# Nanobody mutations at the surface of an SCP2 domain

An aspartate sits in a loop beside a broad patch of aromatic and aliphatic side chains on the target, an SCP2 domain-containing protein from Chloroflexota. The binder is a nanobody (VHH) of 124 residues. All structures here are computed rather than measured, so every effect on binding is a prediction.

Target sequence: MTTAEIFDAMVQNVNPSAASGLNKTFQWNITGDDPGVYAIKVENGQAELIKGGVEKPDITLTVSDKDWASIVEGKLDPTTAFMTGKIKISGDMMLAMRLQNLFNRPR

Starting nanobody: EVQLVESGGGVVQPGGSLRLSCAASGFTIRSYALYWYRQAAGIERELIASITPRGTANYVDSVKGRFTISRDNSENTMYLQMNSLRAEDTGLYYCAALKRSGGLFSFFKNPDYWGQGTLVTVSS

Predicted structure:
């Protein structure tokens, strides 16, 4: 899947119960061969993809295209990716802890 | 009763090898990510290797090329083959399991189950 296809799929697979009560924006800075900036705004149990990102996201994740694709495909464990420095997370770290429940694995 | 039980620790000279096992009971490991952590005296536990439910292994740099994590779902057991052991590998080795169902992106979730640890001593 391309980076753009991955983010399209993520937005379509939001977990409604985990998104309930959120009004937050998550941003990804994807590096590597298929780079891009993508934000997902979660509000009122719904998610909107914002290609190109936003000025002031609540949290920013920085990760290579290959590593993010591997996480999404279940080839790279998220805990391991974080602990080995493959993904950098900045902003609201308490919000980062809740990310685990917002998105189901894309098909 | 859910348990993870490590075995295979012992005393070995530098350059030697050990094979650790982590046997699970009370649950099946198939949908779990599995981890090896180690703890040297006076230091917090550190992740050293992981294996996804699908069998993909990842390692920290200090053990990459020397250690091999594997899983055998039919035996409900995980393994750590440790080669080219060094004095700095001395420590208590723990296995851990984390269920990977439902949520996709969990970077900070603590393992559901931990073993009691098996001691590895690499003495010169």
């Amino acid at each position: 899947m391309t980076t753009a296809e991955i983010f399209d799929a993520m937005v379509q697979n939001v977990n409604p119960s985990a998104a309930s009560g959120l009004n937050k924006t998550f941003q990804w800075n994807i590096t590597g061969d298929d780079p891009g900036v993508y934000a997902i705004k979660v509000e009122n149990g719904q998610a909107e993809l914002i290609k190109g990102g936003v000025e002031k996201p609540d949290i920013t994740l920085t990760v290579s295209d290959k590593d993010w694709a591997s996480i999404v495909e279940g080839k790279l464990d998220p805990t391991t990716a974080f602990m080995t420095g493959k993904i950098k997370i900045s902003g609201d770290m308490m919000l980062a802890m809740r990310l685990q429940n917002l998105f189901n694995r894309p098909r | 009763e859910v348990q993870l039980v490590e075995s295979g620790g012992g005393v070995v000279q530098p350059g030697g090898s050990l094979r650790l096992s982590c046997a699970a009971s009370g649950f099946t490991i198939r949908s779990y990510a599995l981890y090896w952590y180690r703890q040297a005296a006076g230091i917090e536990r550190e992740l050293i290797a992981s294996i996804t439910p699908r069998g993909t292994a990842n390692y920290v740099d200090s053990v990459k090329g020397r250690f091999t994590i594997s899983r055998d779902n039919s035996e409900n057991t995980m393994y750590l083959q440790m080669n080219s052991l060094r004095a700095e590998d001395t420590g208590l080795y723990y296995c851990a399991a984390l269920k990977r169902s439902g949520g996709l992106f969990s970077f900070f979730k603590n393992p559901d189950y931990w073993g009691q640890g098996t001691l590895v001593t690499v003495s010169s």

Numbering runs sequentially along each chain and follows no antibody scheme. In the starting complex, binder Tyr35, Thr52 and Arg100 surround that aspartate, target Asp77. CDR2 lies along the target between Glu73 and Thr80, while Phe105, Phe107 and Phe108 of CDR3 cover the hydrophobic patch. Each mutant is made from and compared with the working design, the best sequence up to that point.

## Arginine 100 to valine

The sequence containing arginine 100 to valine is predicted to bind more loosely. In CDR3, the arginine forms a salt bridge with target Asp77, rests on Pro78 and hydrogen-bonds to Thr79. Valine can make neither polar interaction, a likely cause of the loss, although the mutant cannot be placed reliably on the target. Arginine stays.

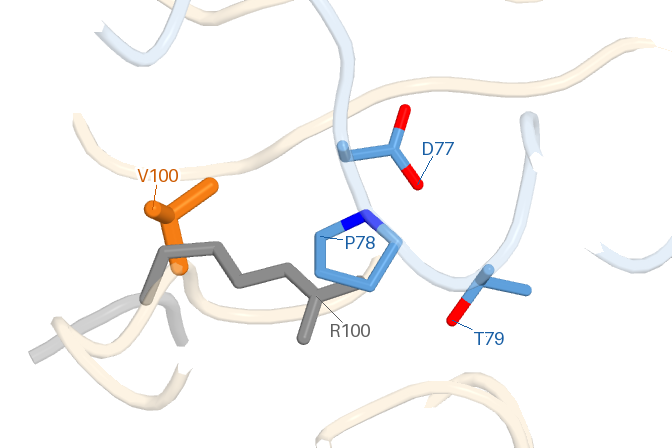
Arginine 100 to valine, with the old side chain in gray, the new in orange, and target Asp77, Pro78 and Thr79 in blue. Here and below, any dashes link polar atoms that lie close in one sampled model; some don't hold up in repeat predictions, and the text doesn't count them.

## Asparagine 58 to arginine

With asparagine 58 changed to arginine, interaction with the target is expected to be strongly disfavoured. The CDR2 asparagine lies against target Leu76, and the mutant gives no dependable complex. A long cationic side chain may fit poorly so near target Lys75. The mutation is dropped.

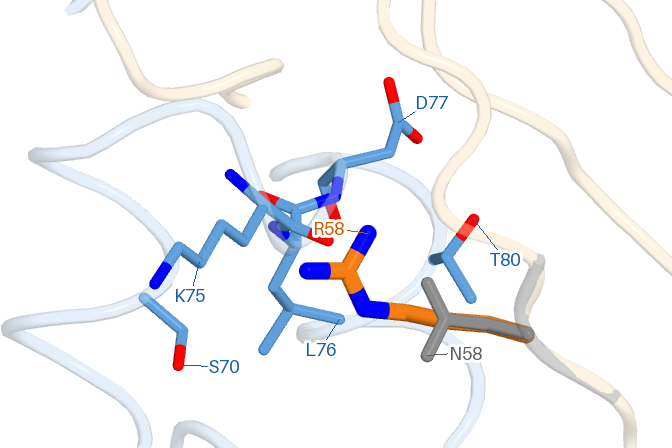
Asparagine 58 to arginine, overlaid on the earlier pose near target Lys75, Leu76 and Asp77.

## Tyrosine 35 to serine

Tyrosine 35 to serine produces far looser predicted binding than the working design. This CDR1 tyrosine hydrogen-bonds to target Asp77 and leans on both Asp77 and Thr79. The mutant's position is uncertain, but serine presumably holds its hydroxyl too far back and has no ring to cover the surface. Tyrosine is retained.

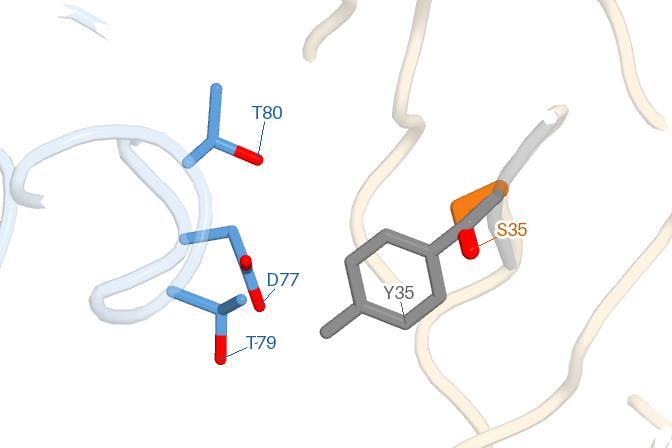
Tyrosine 35 to serine, overlaid on the earlier pose with target Asp77, Thr79 and Thr80.

## Threonine 56 to aspartate

The computed effect of threonine 56 to aspartate on affinity is beneficial. Both side chains contact target Lys75 from CDR2, and a negative charge plausibly complements the lysine, though no salt bridge appears. Elsewhere, binder Leu104 reaches target Ile71, and target Gln100 trades its packing against binder Ser106 for a backbone hydrogen bond with binder Lys109. Asp56 enters the working design.

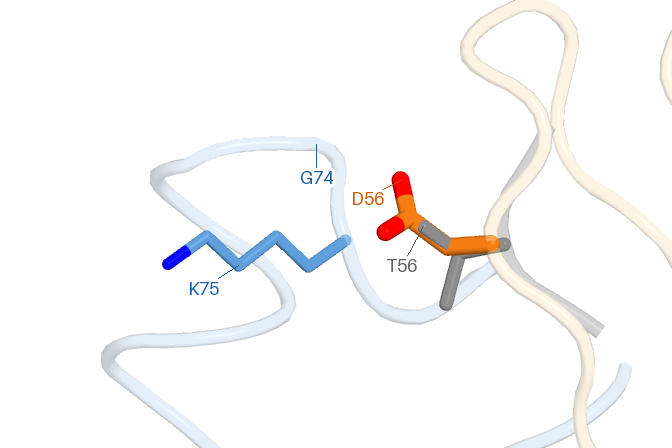
Threonine 56 to aspartate beside target Gly74 and Lys75.

## Serine 50 to threonine

For the serine 50 to threonine mutant, modelled binding deteriorates. Either CDR2 residue touches target Thr80 and hydrogen-bonds to it, but binder Tyr35 loses target Thr79 and binder Arg100 loses target Pro78. The added methyl group may nudge the neighbouring interface out of place. Serine stays.

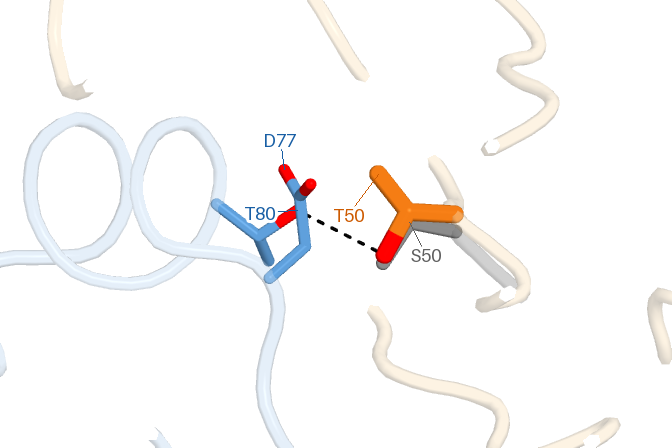
Serine 50 to threonine with target Asp77 and Thr80.

## Phenylalanine 107 to tyrosine

The sequence containing phenylalanine 107 to tyrosine is predicted to bind far more loosely. This CDR3 ring sits among target Leu61, Trp68, Pro78, Phe82, Ile87 and Ile89. No trustworthy arrangement emerges for the mutant, perhaps because a hydroxyl is costly to bury in such a nonpolar pocket. The mutation is discarded.

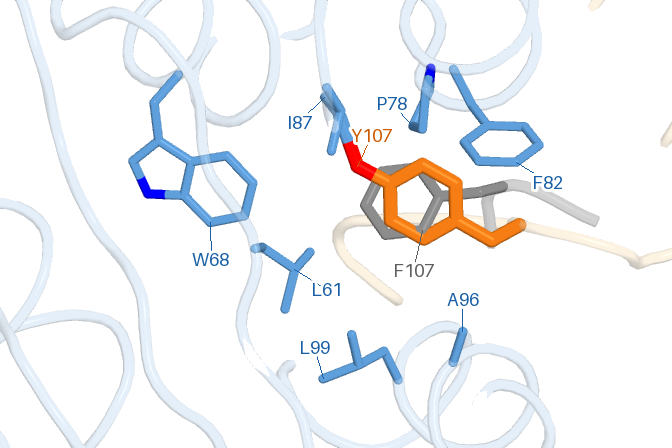
Phenylalanine 107 to tyrosine among target Leu61, Trp68, Pro78, Phe82 and Ile87.

## Serine 50 to isoleucine

With serine 50 changed to isoleucine, interaction is expected to be strongly disfavoured. Isoleucine cannot reproduce the serine's hydrogen bond to target Thr80, and the mutant complex is poorly defined. Together with the milder loss for threonine, this suggests a tight space that suits a small hydroxyl-bearing residue. Serine is kept.

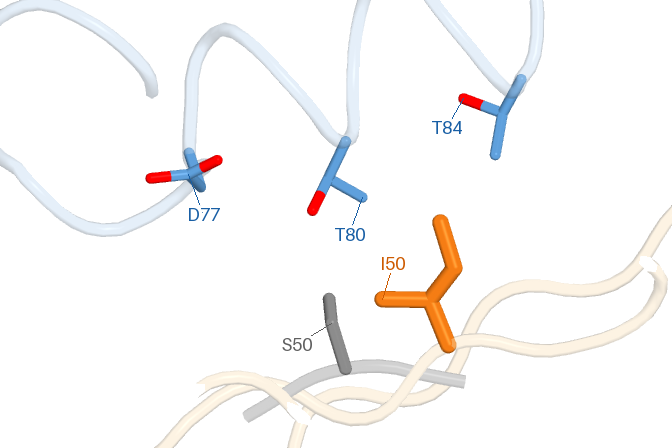
Serine 50 to isoleucine, overlaid on the earlier pose near target Asp77, Thr80 and Thr84.

## Phenylalanine 108 to glycine

Phenylalanine 108 to glycine produces looser predicted binding than the working design. The CDR3 ring covers target Phe82, Ile89, Met93, Ala96 and Met97, whereas glycine only grazes Met97. The backbone hydrogen bond between binder Lys109 and target Gln100 also disappears. Lost hydrophobic burial is the likely cost, and phenylalanine remains.

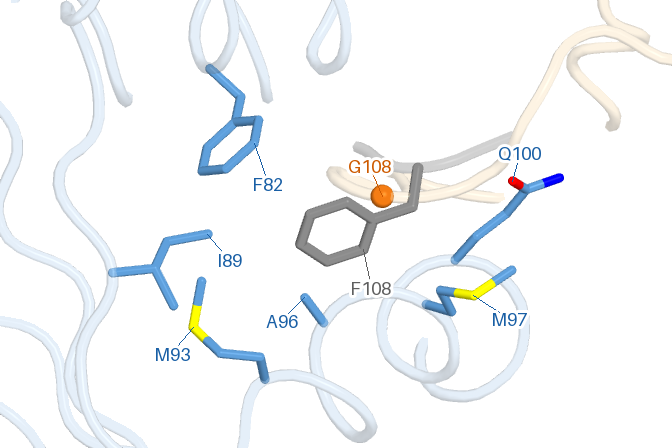
Phenylalanine 108 to glycine with target Phe82, Ile89, Met93, Ala96 and Met97.

## Phenylalanine 107 to leucine

The computed effect of phenylalanine 107 to leucine on affinity is severely detrimental. Leucine keeps target Pro78 and Ile89 but misses Leu61, Trp68, Phe82 and Ile87. Binder Ser101 gains a hydrogen bond to target Asn101, while binder Phe105 and Lys109 lose their interactions with target Gln100. Hydrophobicity alone seems insufficient without the ring's size and shape, and the mutation is dropped.

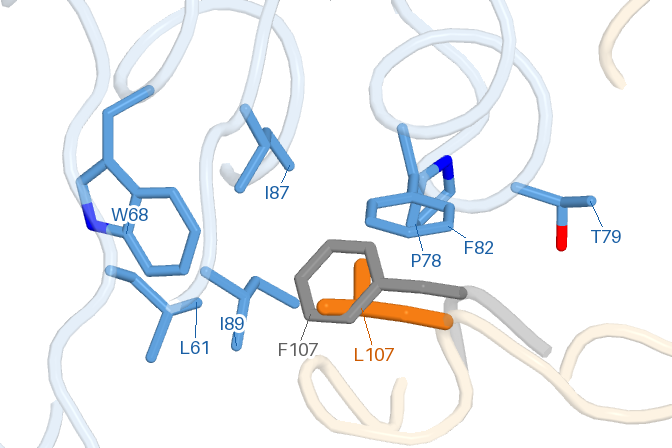
Phenylalanine 107 to leucine among target Leu61, Trp68, Pro78, Phe82, Ile87 and Ile89.

## Phenylalanine 105 to tyrosine

For the phenylalanine 105 to tyrosine mutant, modelled binding deteriorates. In the working design, this CDR3 ring now lies against target Phe26, Trp28, Leu61, Gln100 and Phe103. Tyrosine keeps Phe103 but shifts to Met10, Trp68 and Leu99, and binder Leu104 loses target Met10, Trp68 and Ile71. The hydroxyl may steer the ring into its neighbour's space. The working design is unchanged.

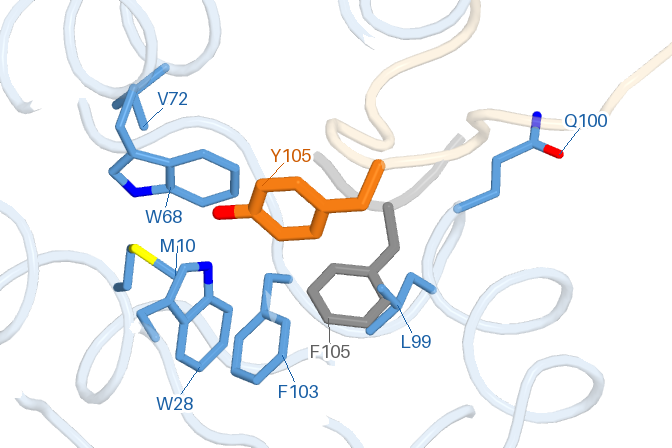
Phenylalanine 105 to tyrosine with target Met10, Trp28, Trp68, Leu99 and Phe103.

## Phenylalanine 107 to lysine

The sequence containing phenylalanine 107 to lysine is predicted to bind far more loosely. The mutant settles into no reliable orientation. Lysine would replace the ring's packing against target Trp68, Phe82 and their neighbours with a buried charge, probably at a heavy desolvation cost. Phenylalanine stays.

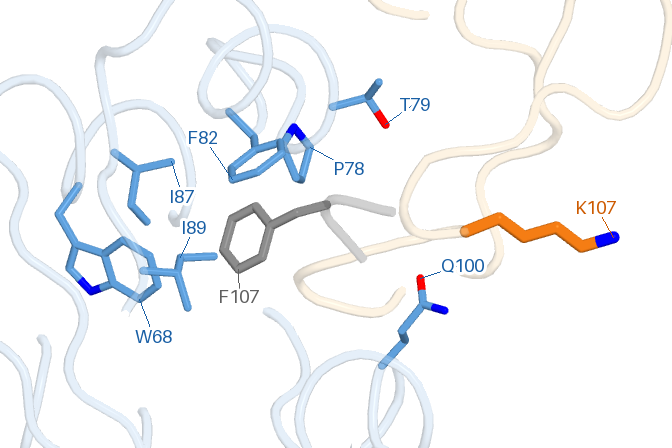
Phenylalanine 107 to lysine, overlaid on the earlier pose among target Trp68, Pro78, Phe82, Ile87 and Ile89.

## Arginine 100 to histidine

With arginine 100 changed to histidine, interaction is expected to be disfavoured. Shorter and mostly neutral, histidine gives up target Asp77, Pro78 and Thr79 and finds no lasting partner. Binder Tyr35, Leu47 and Lys109 also lose interactions with target Thr79, Met83 and Gln100, respectively. A new hydrogen bond between the backbones of binder Ser106 and target Thr79 apparently cannot compensate, and the mutation is set aside.

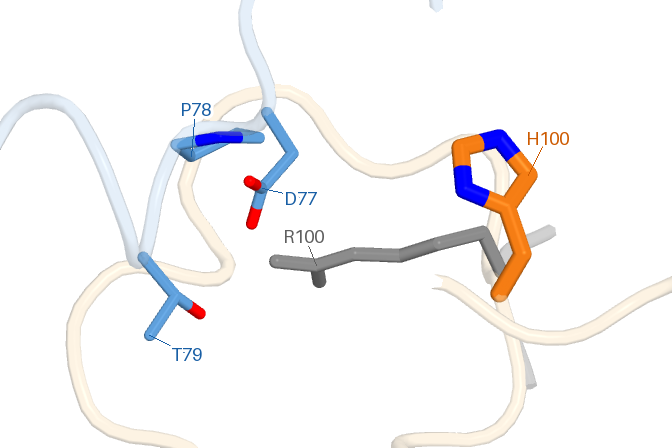
Arginine 100 to histidine near target Asp77, Pro78 and Thr79.

## Serine 106 to leucine

Serine 106 to leucine produces looser predicted binding than the working design. The CDR3 serine only brushes target Pro78, Thr79 and Gln100, whereas leucine presses against Trp68 and Phe103. Binder Phe105, Phe107 and Phe108 pick up new contacts, but binder Arg100 loses target Pro78, binder Leu104 loses target Trp68, and the main-chain hydrogen bond from binder Gly102 to target Arg105 breaks. Leucine appears to gain burial by rearranging the loop. Serine is retained.

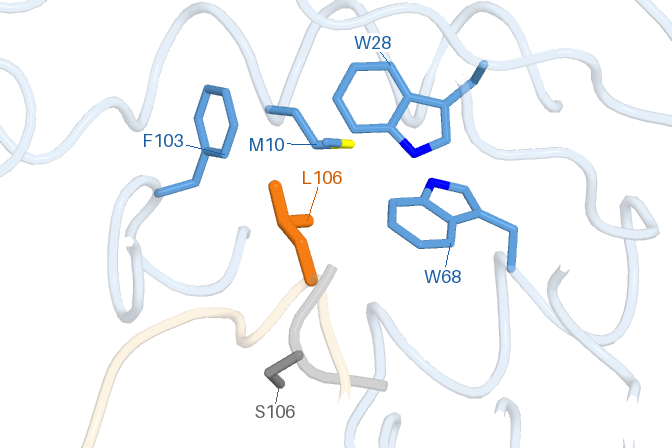
Serine 106 to leucine, with the old binder overlaid on the new pose near target Met10, Trp28, Trp68 and Phe103.

## Threonine 52 to aspartate

The computed effect of threonine 52 to aspartate on affinity is severely detrimental. This CDR2 threonine touches target Asp77, so the mutation would bring like charges together. Repulsion is only an inference, since the mutant complex is unresolved, but it fits the contrast with binder position 56, where the same substitution faces a lysine. Threonine stays.

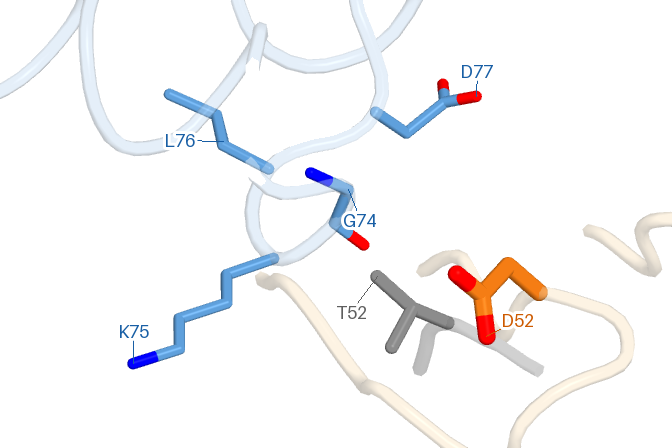
Threonine 52 to aspartate, overlaid on the earlier pose beside target Lys75, Leu76 and Asp77.

## Arginine 100 to aspartate

For the arginine 100 to aspartate mutant, modelled binding improves. The contacts with target Asp77, Pro78 and Thr79 give way to a salt bridge with target Arg105. Binder Ser106 also settles against target Pro78 and forms a main-chain hydrogen bond with Thr79. Position 100 can apparently reach a partner of either charge, an opportunity that valine and histidine miss. Asp100 joins Asp56 in the working design.

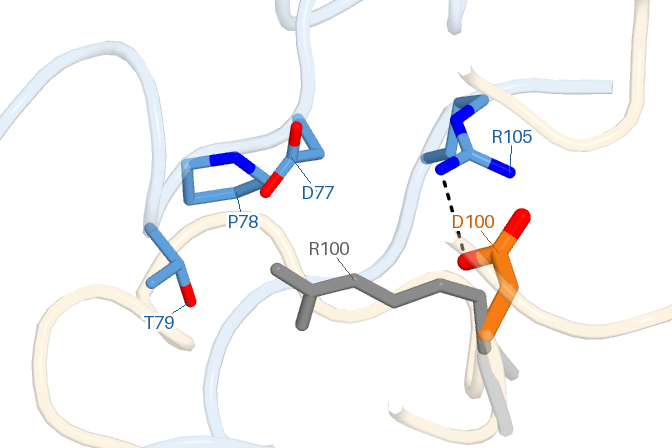
Arginine 100 to aspartate with target Asp77, Pro78, Thr79 and Arg105.

## Alanine 33 to asparagine

The sequence containing alanine 33 to asparagine is predicted to bind more tightly. The CDR1 alanine scarcely reaches target Asp77, whereas asparagine rests against it. A longer, neutral polar side chain plausibly fills the gap beside the carboxylate, although no hydrogen bond is evident. Asn33 is carried forward.

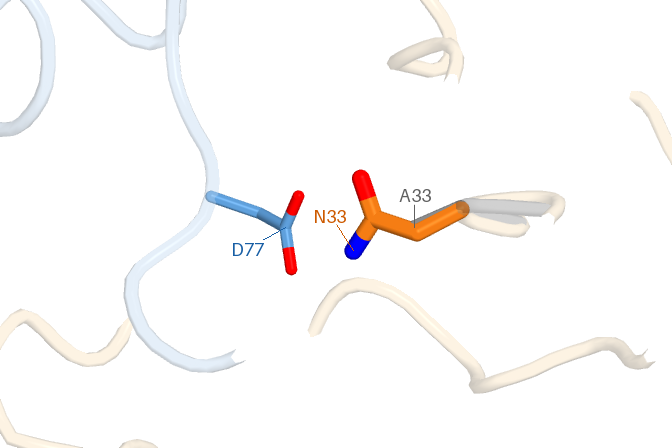
Alanine 33 to asparagine beside target Asp77.

## Phenylalanine 105 to isoleucine

With phenylalanine 105 changed to isoleucine, interaction is expected to be favoured. Isoleucine keeps target Phe26, Gln100 and Phe103 and releases Trp28 and Leu61. Target Gln100 gains a backbone hydrogen bond with binder Phe107 and packing from binder Phe108, while binder Ser106 loses its bond to the backbone of target Thr79. Isoleucine's own contacts do not explain the gain, but its smaller size may let the loop seat better. The mutation is kept.

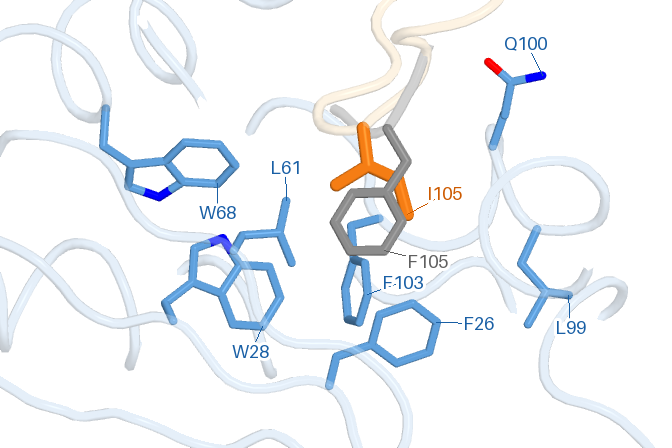
Phenylalanine 105 to isoleucine among target Phe26, Trp28, Leu61, Gln100 and Phe103.

## The final design

The best design of the series combines alanine 33 to asparagine, threonine 56 to aspartate, arginine 100 to aspartate and phenylalanine 105 to isoleucine. Its predicted binding is far better than that of the starting nanobody, and its interface is modelled with confidence.

Final nanobody: EVQLVESGGGVVQPGGSLRLSCAASGFTIRSYNLYWYRQAAGIERELIASITPRGDANYVDSVKGRFTISRDNSENTMYLQMNSLRAEDTGLYYCAALKDSGGLISFFKNPDYWGQGTLVTVSS

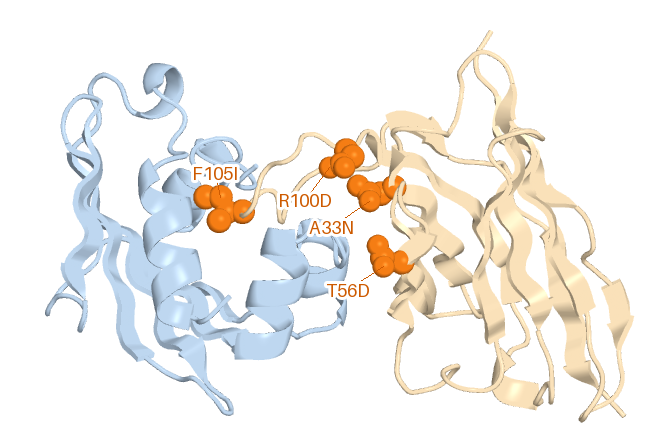
The final complex, with the target in pale blue, the binder in pale orange and the side chains that differ from the start as orange spheres.

## What this target asks of a binder

The predictions favour a CDR3 that fits the hydrophobic patch by shape. Binder position 107 is especially demanding, with phenylalanine far ahead of leucine, tyrosine and lysine. Phe108 and Leu104 extend the nonpolar contact, and position 105 does best with isoleucine, followed by phenylalanine and then tyrosine. Between these anchors, position 106 does better as a small serine than as leucine.

Around target Asp77 and Thr80, the models prefer neutral polar side chains of suitable length: binder Asn33, Tyr35, Ser50, Thr52 and Asn58. Negative charge is favoured where it meets a positive partner, as binder Asp56 meets target Lys75 and binder Asp100 meets target Arg105. The predictions argue against an acid at binder position 52, added bulk at 50, a short side chain at 35, arginine at 58, removal of the side chain at 108, a residue at 100 that forms no salt bridge, and hydroxyls or charges in the hydrophobic pocket.